The surface covered by the binder was a largely helical, strongly basic face of a DNA-binding protein from an Acidobacteriota bacterium, where arginines and lysines surrounded a small hydrophobic patch. All structures and effects on binding described here were computed, and are plausible estimates rather than measurements.

The target sequence was: MSRILIRSMMIVSALAIAFSGYAQKSEPIPPDMMGTPGTIVGFVRDTACLLRNKDASVAKDEESRKCIIQCVRAGSPLAILTKSGELYMPLSSQLPDRDERRRLLPYAGKFVRATGRLFERGGTHAISIEKIEVVSGW

The starting design, a 94-residue minibinder, was: QKKLKDYEMEFEVLTEEERKEVLKELEKLKEEFKGKEKFAEAIEEAINIIKKYENYKIDMDLIVSIEEKKLFVYLILTDPETNEKESKLIEVHQ

Backbone model:
């Protein structure tokens, strides 16, 4: 909403663009759907590159980060790659599920420690992030 | 006793009128961060880039998380004559 509002609404000037936390209707996640508590350490980047290239770089310099950000803006999801090679997809901490790309975008190209709720099904890993901080590496 | 809030915006600047509106919004946002000098400085840097790149198409992401004490600005600057792109990244961590 806010991103499209700037583009579309600058001519119409109808809507206030600054609103806190983006208006959202959310409900608490039921306890049986909350996953398992846990912490992961990993590198944040676009999944398209991670899946297509097993030698995908974990470089964290500014130019590498800009490349990752560009791919995400083009529509590639972000994930957290662990040292063991697992890909953790972000899940919202609320229902209905929200797009977590924007929350993770500032962490693109960085190593993070993410604490929250872990999910696994059929070899797919996911995390609902409660706390995230930048770390120096694995 | 001012309540600071999270901010998430995507801007696209194709016209001079859009440029004026985006600069107006960024000046407003800079004033809201009075007392958080690093955040205000980052917004000022974004303002200066937009002013410097006259007639460029500008795409910008602006993300502020008060809880995480982070500000993130990413700009894509497209030369209107060559269609070549540059990008700028501005970040603040507390």
């Amino acid at each position: 909403m806010s991103r499209i509002l700037i583009r579309s609404m600058m001519i119409v000037s109808a809507l206030a663009i600054a609103f806190s936390g983006y208006a959202q209707k959310s409900e608490p996640i039921p306890p049986d759907m909350m996953g398992t508590p846990g912490t992961i350490v990993g590198f944040v980047r676009d999944t398209a590159c991670l899946l297509r290239n097993k030698d995908a770089s974990v470089a964290k310099d500014e130019e590498s980060r800009k490349c990752i950000i560009q791919c995400v803006r083009a529509g590639s999801p972000l994930a957290i790659l662990t040292k063991s090679g697992e890909l953790y997809m972000p899940l919202s901490s609320q229902l209905p599920d929200r797009d977590e790309r924007r929350r993770l975008l500032p962490y693109a190209g960085k190593f993070v420690r993410a604490t929250g709720r872990l999910f696994e099904r059929g070899g797919t890993h996911a995390i609902s992030i409660e706390k995230i901080e930048v770390v120096s590496g694995w | 006793q001012k309540k600071l809030k999270d901010y998430e915006m995507e801007f696209e600047v194709l016209t001079e009128e859009e440029r004026k509106e985006v600069l107006k919004e960024l000046e407003k946002l800079k004033e809201e961060f009075k007392g958080k000098e690093k955040f205000a400085e980052a917004i000022e840097e974004a303002i200066n880039i937009i002013k410097k790149y006259e007639n460029y198409k500008i795409d910008m992401d602006l993300i502020v998380s008060i809880e995480e004490k982070k500000l993130f600005v990413y700009l894509i600057l497209t030369d209107p004559e060559t269609n070549e792109k540059e990008s700028k990244l501005i970040e603040v961590h507390q």

The binder laid a four-stranded sheet across this face. Its Ile63, Phe72, Tyr74 and Leu89 together covered target Ile69, Leu105 and Pro106, while its acidic residues paired with the surrounding positive charges. Each variant was made from, and compared with, the best design so far, termed the template.

The p.Glu91Asp variant seemed, in the prediction, to bind more strongly than the template. The shorter acid on strand 4 kept the salt bridges to target Arg65 and Lys110. The binder also shifted, bringing its Tyr74 against target Gln70 and its Leu89 against target Arg65, which may explain the gain. The substitution was carried forward.

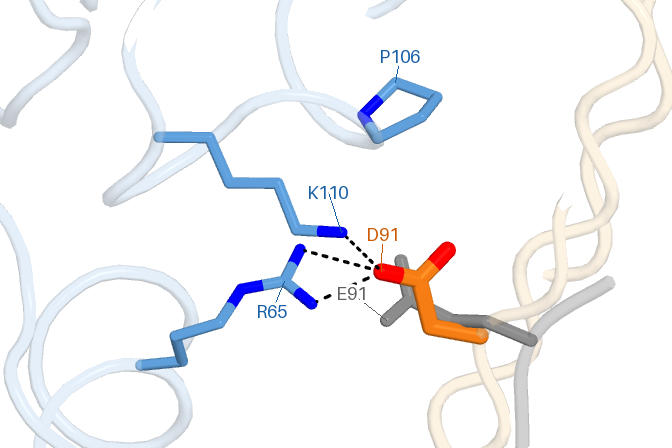
The p.Glu91Asp site with target Arg65, Pro106 and Lys110, showing the old side chain in gray, the new one in orange and target residues in blue. Only one of the repeated predictions is pictured each time, with dashes for its possible hydrogen bonds; the text counts only contacts that most of the models share.

According to the prediction, the p.Glu8Lys variant bound far worse than the template. Glu8, on binder strand 1, had packed against target Arg102 and formed a salt bridge with it, whereas the lysine variant could not be placed reliably. Reversing the charge probably turned attraction into repulsion.

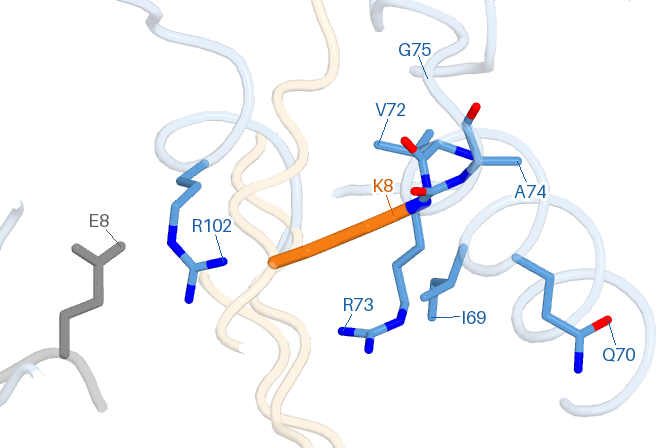
The p.Glu8Lys variant overlaid on the template pose, near target Arg73 and Arg102.

Within the binding region, p.Ile63Asp strongly disfavored predicted binding. Ile63, on binder strand 2, had rested against target Arg102, Leu105 and Pro106, and no dependable complex emerged with aspartate. The substitution presumably removed nonpolar packing and put a charge where it would be costly to bury.

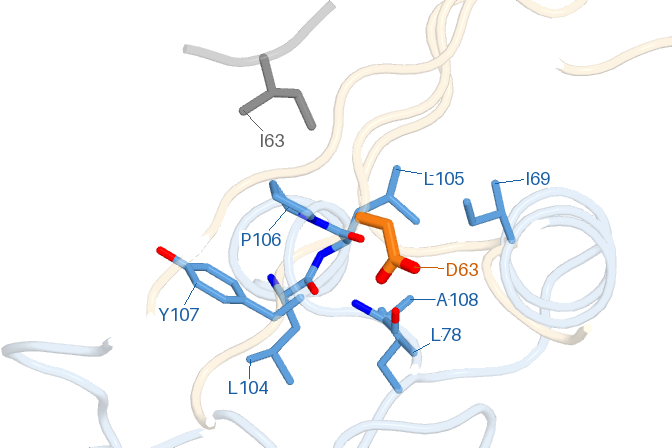
The p.Ile63Asp variant overlaid on the template pose, near target Ile69, Leu105 and Pro106.

Variant p.Phe11Leu was predicted to be sharply affinity-lowering. Phe11, on binder strand 1, had made no consistent contact with the target, yet leucine left the binding mode uncertain. The contacts did not explain this, although the aromatic ring may have supported the binder's own fold.

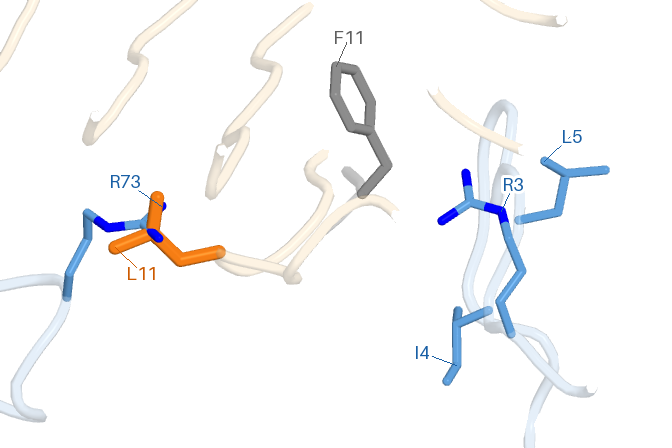
The p.Phe11Leu variant overlaid on the template pose, with target Arg3, Ile4, Leu5 and Arg73.

As modelled, the p.Asp61Glu variant appeared to bind much less strongly than the template. Asp61, on binder strand 2, had bridged target Arg73 and Arg102, but glutamate gave no trustworthy arrangement. Since the charge was unchanged, the extra methylene may have misplaced the carboxylate relative to these arginines.

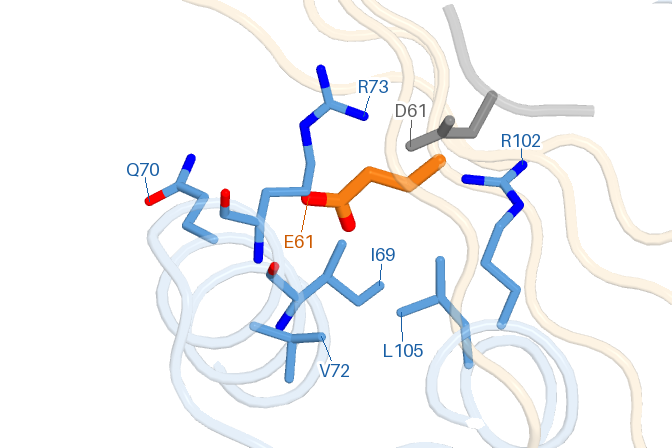
The p.Asp61Glu variant overlaid on the template pose, near target Arg73 and Arg102.

The p.Lys88His variant was computed to bind better than the template. Both side chains, on strand 4, only grazed target Lys66, so direct contacts offered little explanation. The binder did shift, and shedding a positive charge near a basic surface may have helped. This variant became the template.

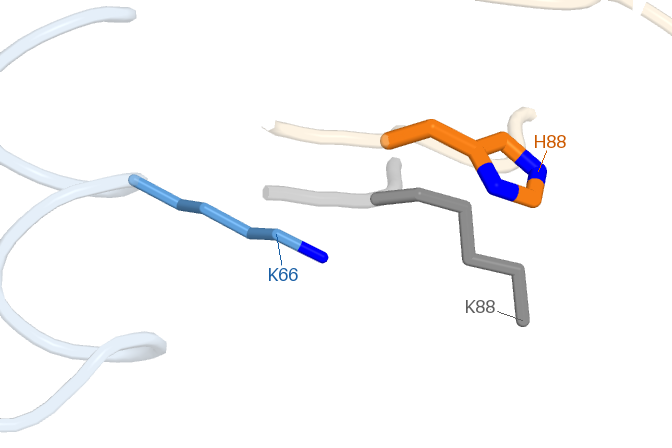
The p.Lys88His site beside target Lys66.

At the interface, p.Glu8Asp had an essentially neutral influence on predicted binding. Aspartate kept the salt bridge to target Arg102 but lost the packing against it, while a change in pose gave binder Met9 a backbone hydrogen bond to that arginine. These effects may have cancelled, and the template was left unchanged.

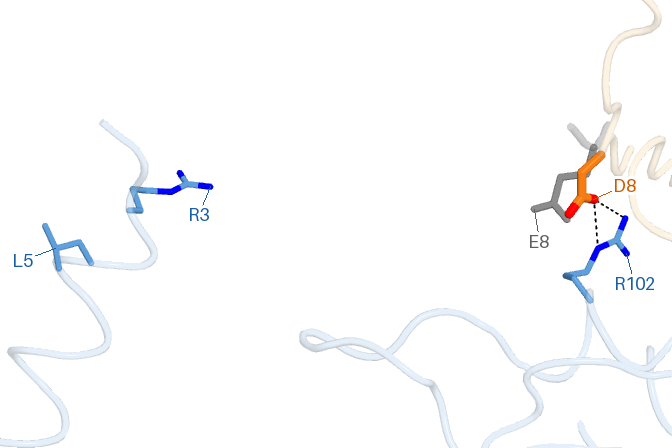
The p.Glu8Asp site with target Arg3, Leu5 and Arg102.

Variant p.Lys70Val was modelled as affinity-enhancing. Lys70, on binder strand 3, had leaned on target Pro106 while holding its charge close to target Lys110. Valine preserved the packing without the like charge, and the binder resettled so that its His93 met target Pro106 and Tyr107 and hydrogen-bonded to the Pro106 backbone. Both effects plausibly contributed, and valine was retained.

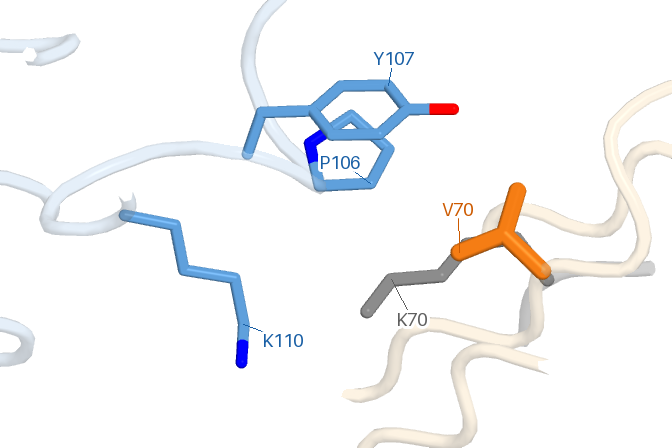
The p.Lys70Val site with target Pro106, Tyr107 and Lys110.

The p.Leu62Asp variant seemed, by computation, to bind far less strongly than the template. Leu62, on binder strand 2, had merely brushed target Arg102, and aspartate made no lasting contact. In the altered pose, binder Asp59 gained a salt bridge to target Arg73, but binder Glu8 lost its hold on target Arg102, and binder Glu68 its packing against target Ile132. Because side chains alternate along a strand, the new charge may have faced inward and disturbed the binder's core.

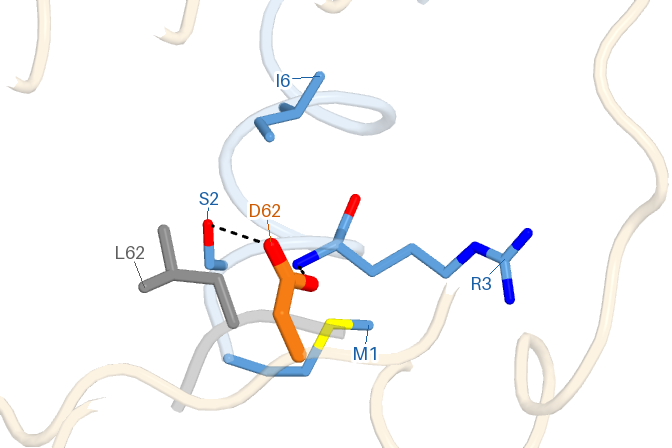
The p.Leu62Asp site with target Met1, Ser2, Arg3 and Ile6.

According to the prediction, the p.Leu14Met variant bound much as the template did. Neither side chain engaged the target consistently from this binder loop, so the exchange of hydrophobic residues probably mattered little. It was not adopted.

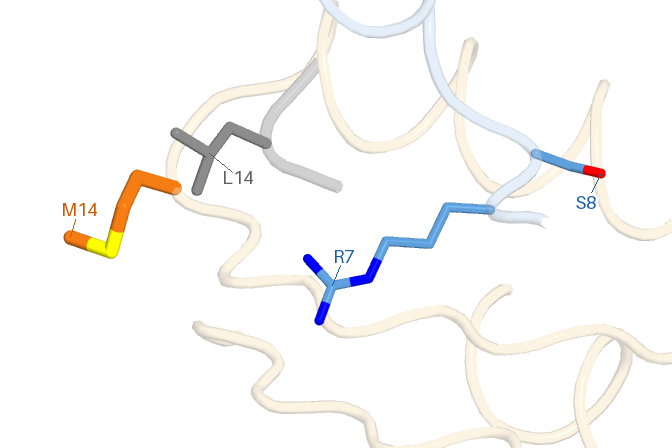
The p.Leu14Met site with target Arg7 and Ser8.

Introduced again, now into the template carrying Val70, p.Glu8Asp favored predicted binding. Aspartate once more kept the salt bridge to target Arg102 without the packing, but this time binder Met9 gained contact with target Ile6. The two templates differed only at position 70, suggesting that the value of the shorter acid depended on its background. Asp8 was carried forward.

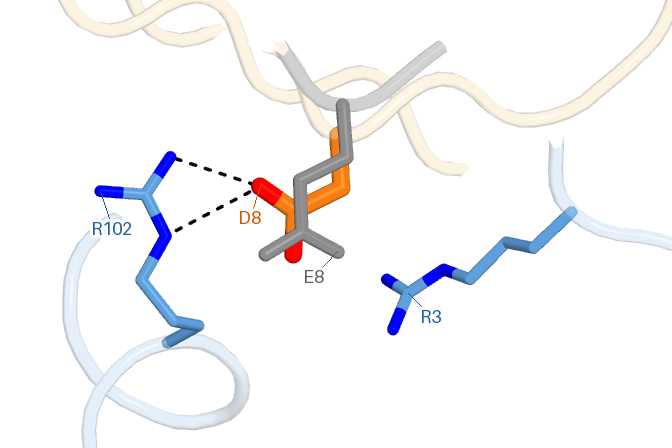
The p.Glu8Asp site with target Arg3 and Arg102.

Variant p.Leu89Ile was predicted to be affinity-preserving. On strand 4, isoleucine still met target Arg65, Lys66 and Ile69, though no longer Glu62. Binder Glu68 gained packing against target Arg103, and binder Asp91 recovered a salt bridge to target Lys110 that had lapsed. Conversely, binder Met9 and Tyr74 parted from target Ile6 and Lys66, respectively. The trade appeared even, and leucine stayed.

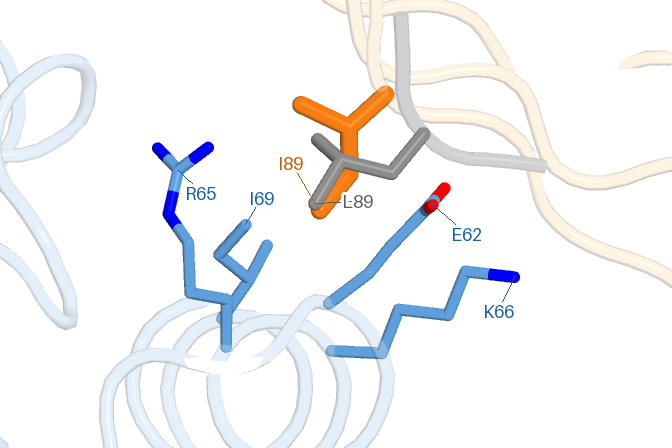
The p.Leu89Ile site with target Glu62, Arg65, Lys66 and Ile69.

The p.His93Asn variant appeared, as modelled, to bind about as strongly as the template. His93, on binder strand 4, had hydrogen-bonded to the backbone of target Pro106 and lain against Pro106, Tyr107, Lys110 and Val134, whereas asparagine scarcely reached Lys110 and Val134. Binder Ile63 also lost contact with target Arg102. A salt bridge from binder Asp91 to target Lys110 may have compensated. Histidine was kept.

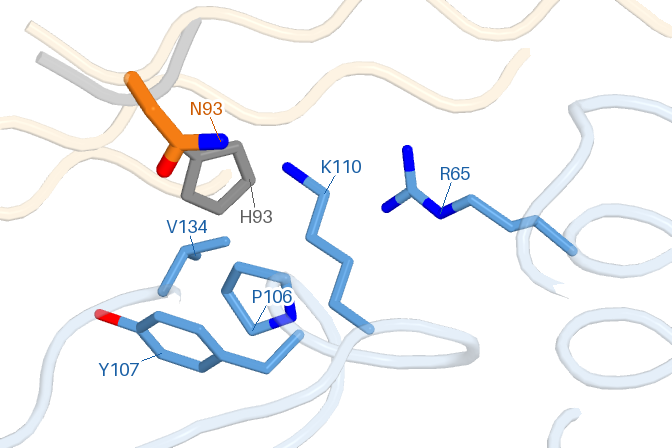
The p.His93Asn site with target Pro106, Tyr107, Lys110 and Val134.

The p.Ile76Arg variant was computed to bind about as well as the template. Like isoleucine, arginine packed against target Arg73 from strand 3, but it brought like charges together. Any penalty was perhaps offset by new packing of binder Asp61 against target Arg73 and binder Glu68 against target Tyr107, and by a hydrogen bond from binder Ser87 to target Lys66. The template kept isoleucine.

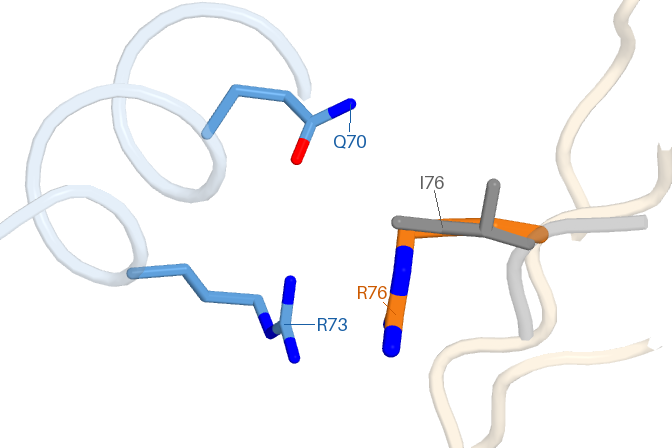
The p.Ile76Arg site with target Gln70 and Arg73.

Within the binding region, p.Asp61Trp heavily disfavored modelled binding. The salt bridges to target Arg73 and Arg102 disappeared, and tryptophan found no stable contact in their place. As the binder moved, its Met9, Ile63 and Tyr74 lost packing against target Ile6, Arg102 and Lys66, respectively. Together with the glutamate result, this suggested that the position needed a short side chain, probably an acidic one.

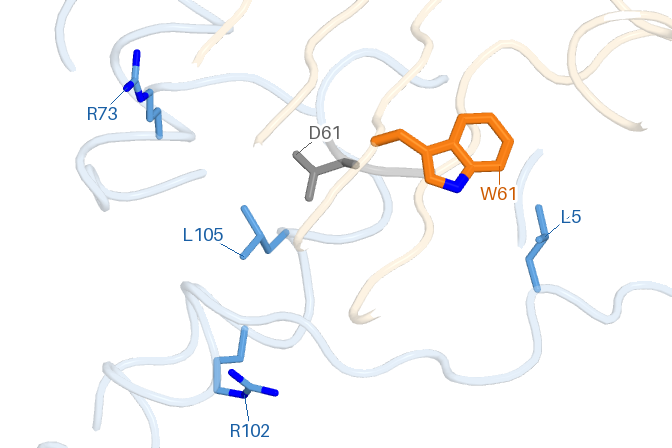
The p.Asp61Trp site with target Leu5, Arg73, Arg102 and Leu105.

Variant p.His93Met was predicted to be severely affinity-lowering. It yielded no reliable complex, leaving the fate of the histidine's contacts around target Pro106 unknown. Loss of those contacts could hardly be the whole reason, since asparagine had given up most of them without evident cost. The position may instead have preferred a polar side chain.

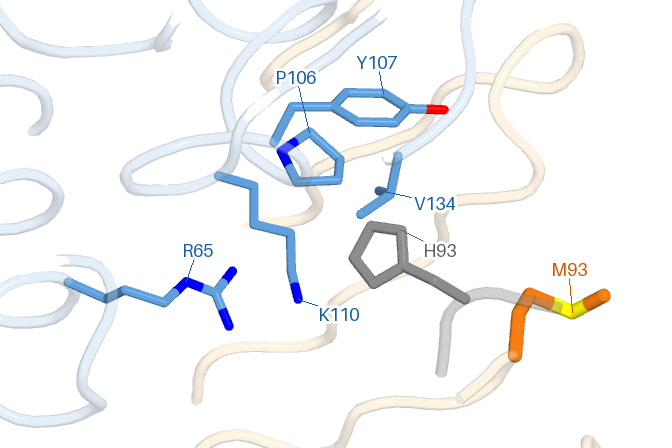
The p.His93Met variant overlaid on the template pose, near target Pro106, Tyr107, Lys110 and Val134.

The best design overall combined p.Glu8Asp, p.Lys70Val, p.Lys88His and p.Glu91Asp, and was predicted to bind far better than the starting design through a confidently modelled interface. Its sequence was: QKKLKDYDMEFEVLTEEERKEVLKELEKLKEEFKGKEKFAEAIEEAINIIKKYENYKIDMDLIVSIEEKVLFVYLILTDPETNEKESHLIDVHQ

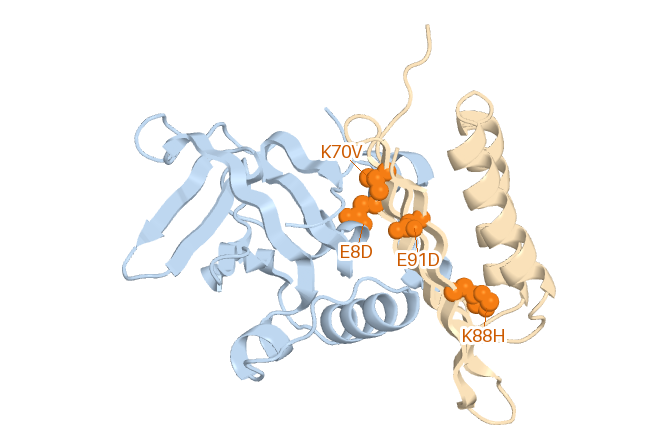
The whole final complex, with the target in pale blue, the binder in pale orange and side chains differing from the start as orange spheres.

Taken together, the predictions favored a hydrophobic center bordered by acids. Binder Ile63, Val70, Phe72, Tyr74 and Leu89 covered the target patch of Ile69, Leu105 and Pro106, although the two aromatic positions were never varied. Around them, aspartate was preferred at binder position 61, facing target Arg73 and Arg102, at 91, facing Arg65, and, once Val70 was present, at 8, facing Arg102. Binder position 93 accepted histidine or asparagine, 89 leucine or isoleucine, and 76 isoleucine or arginine. The predictions argued against lysine at binder positions 8, 70 and 88, aspartate at 63, larger residues at 61 and methionine at 93. They also favored preserving binder Phe11 and Leu62, which hardly met the target but may have held the binding sheet in shape.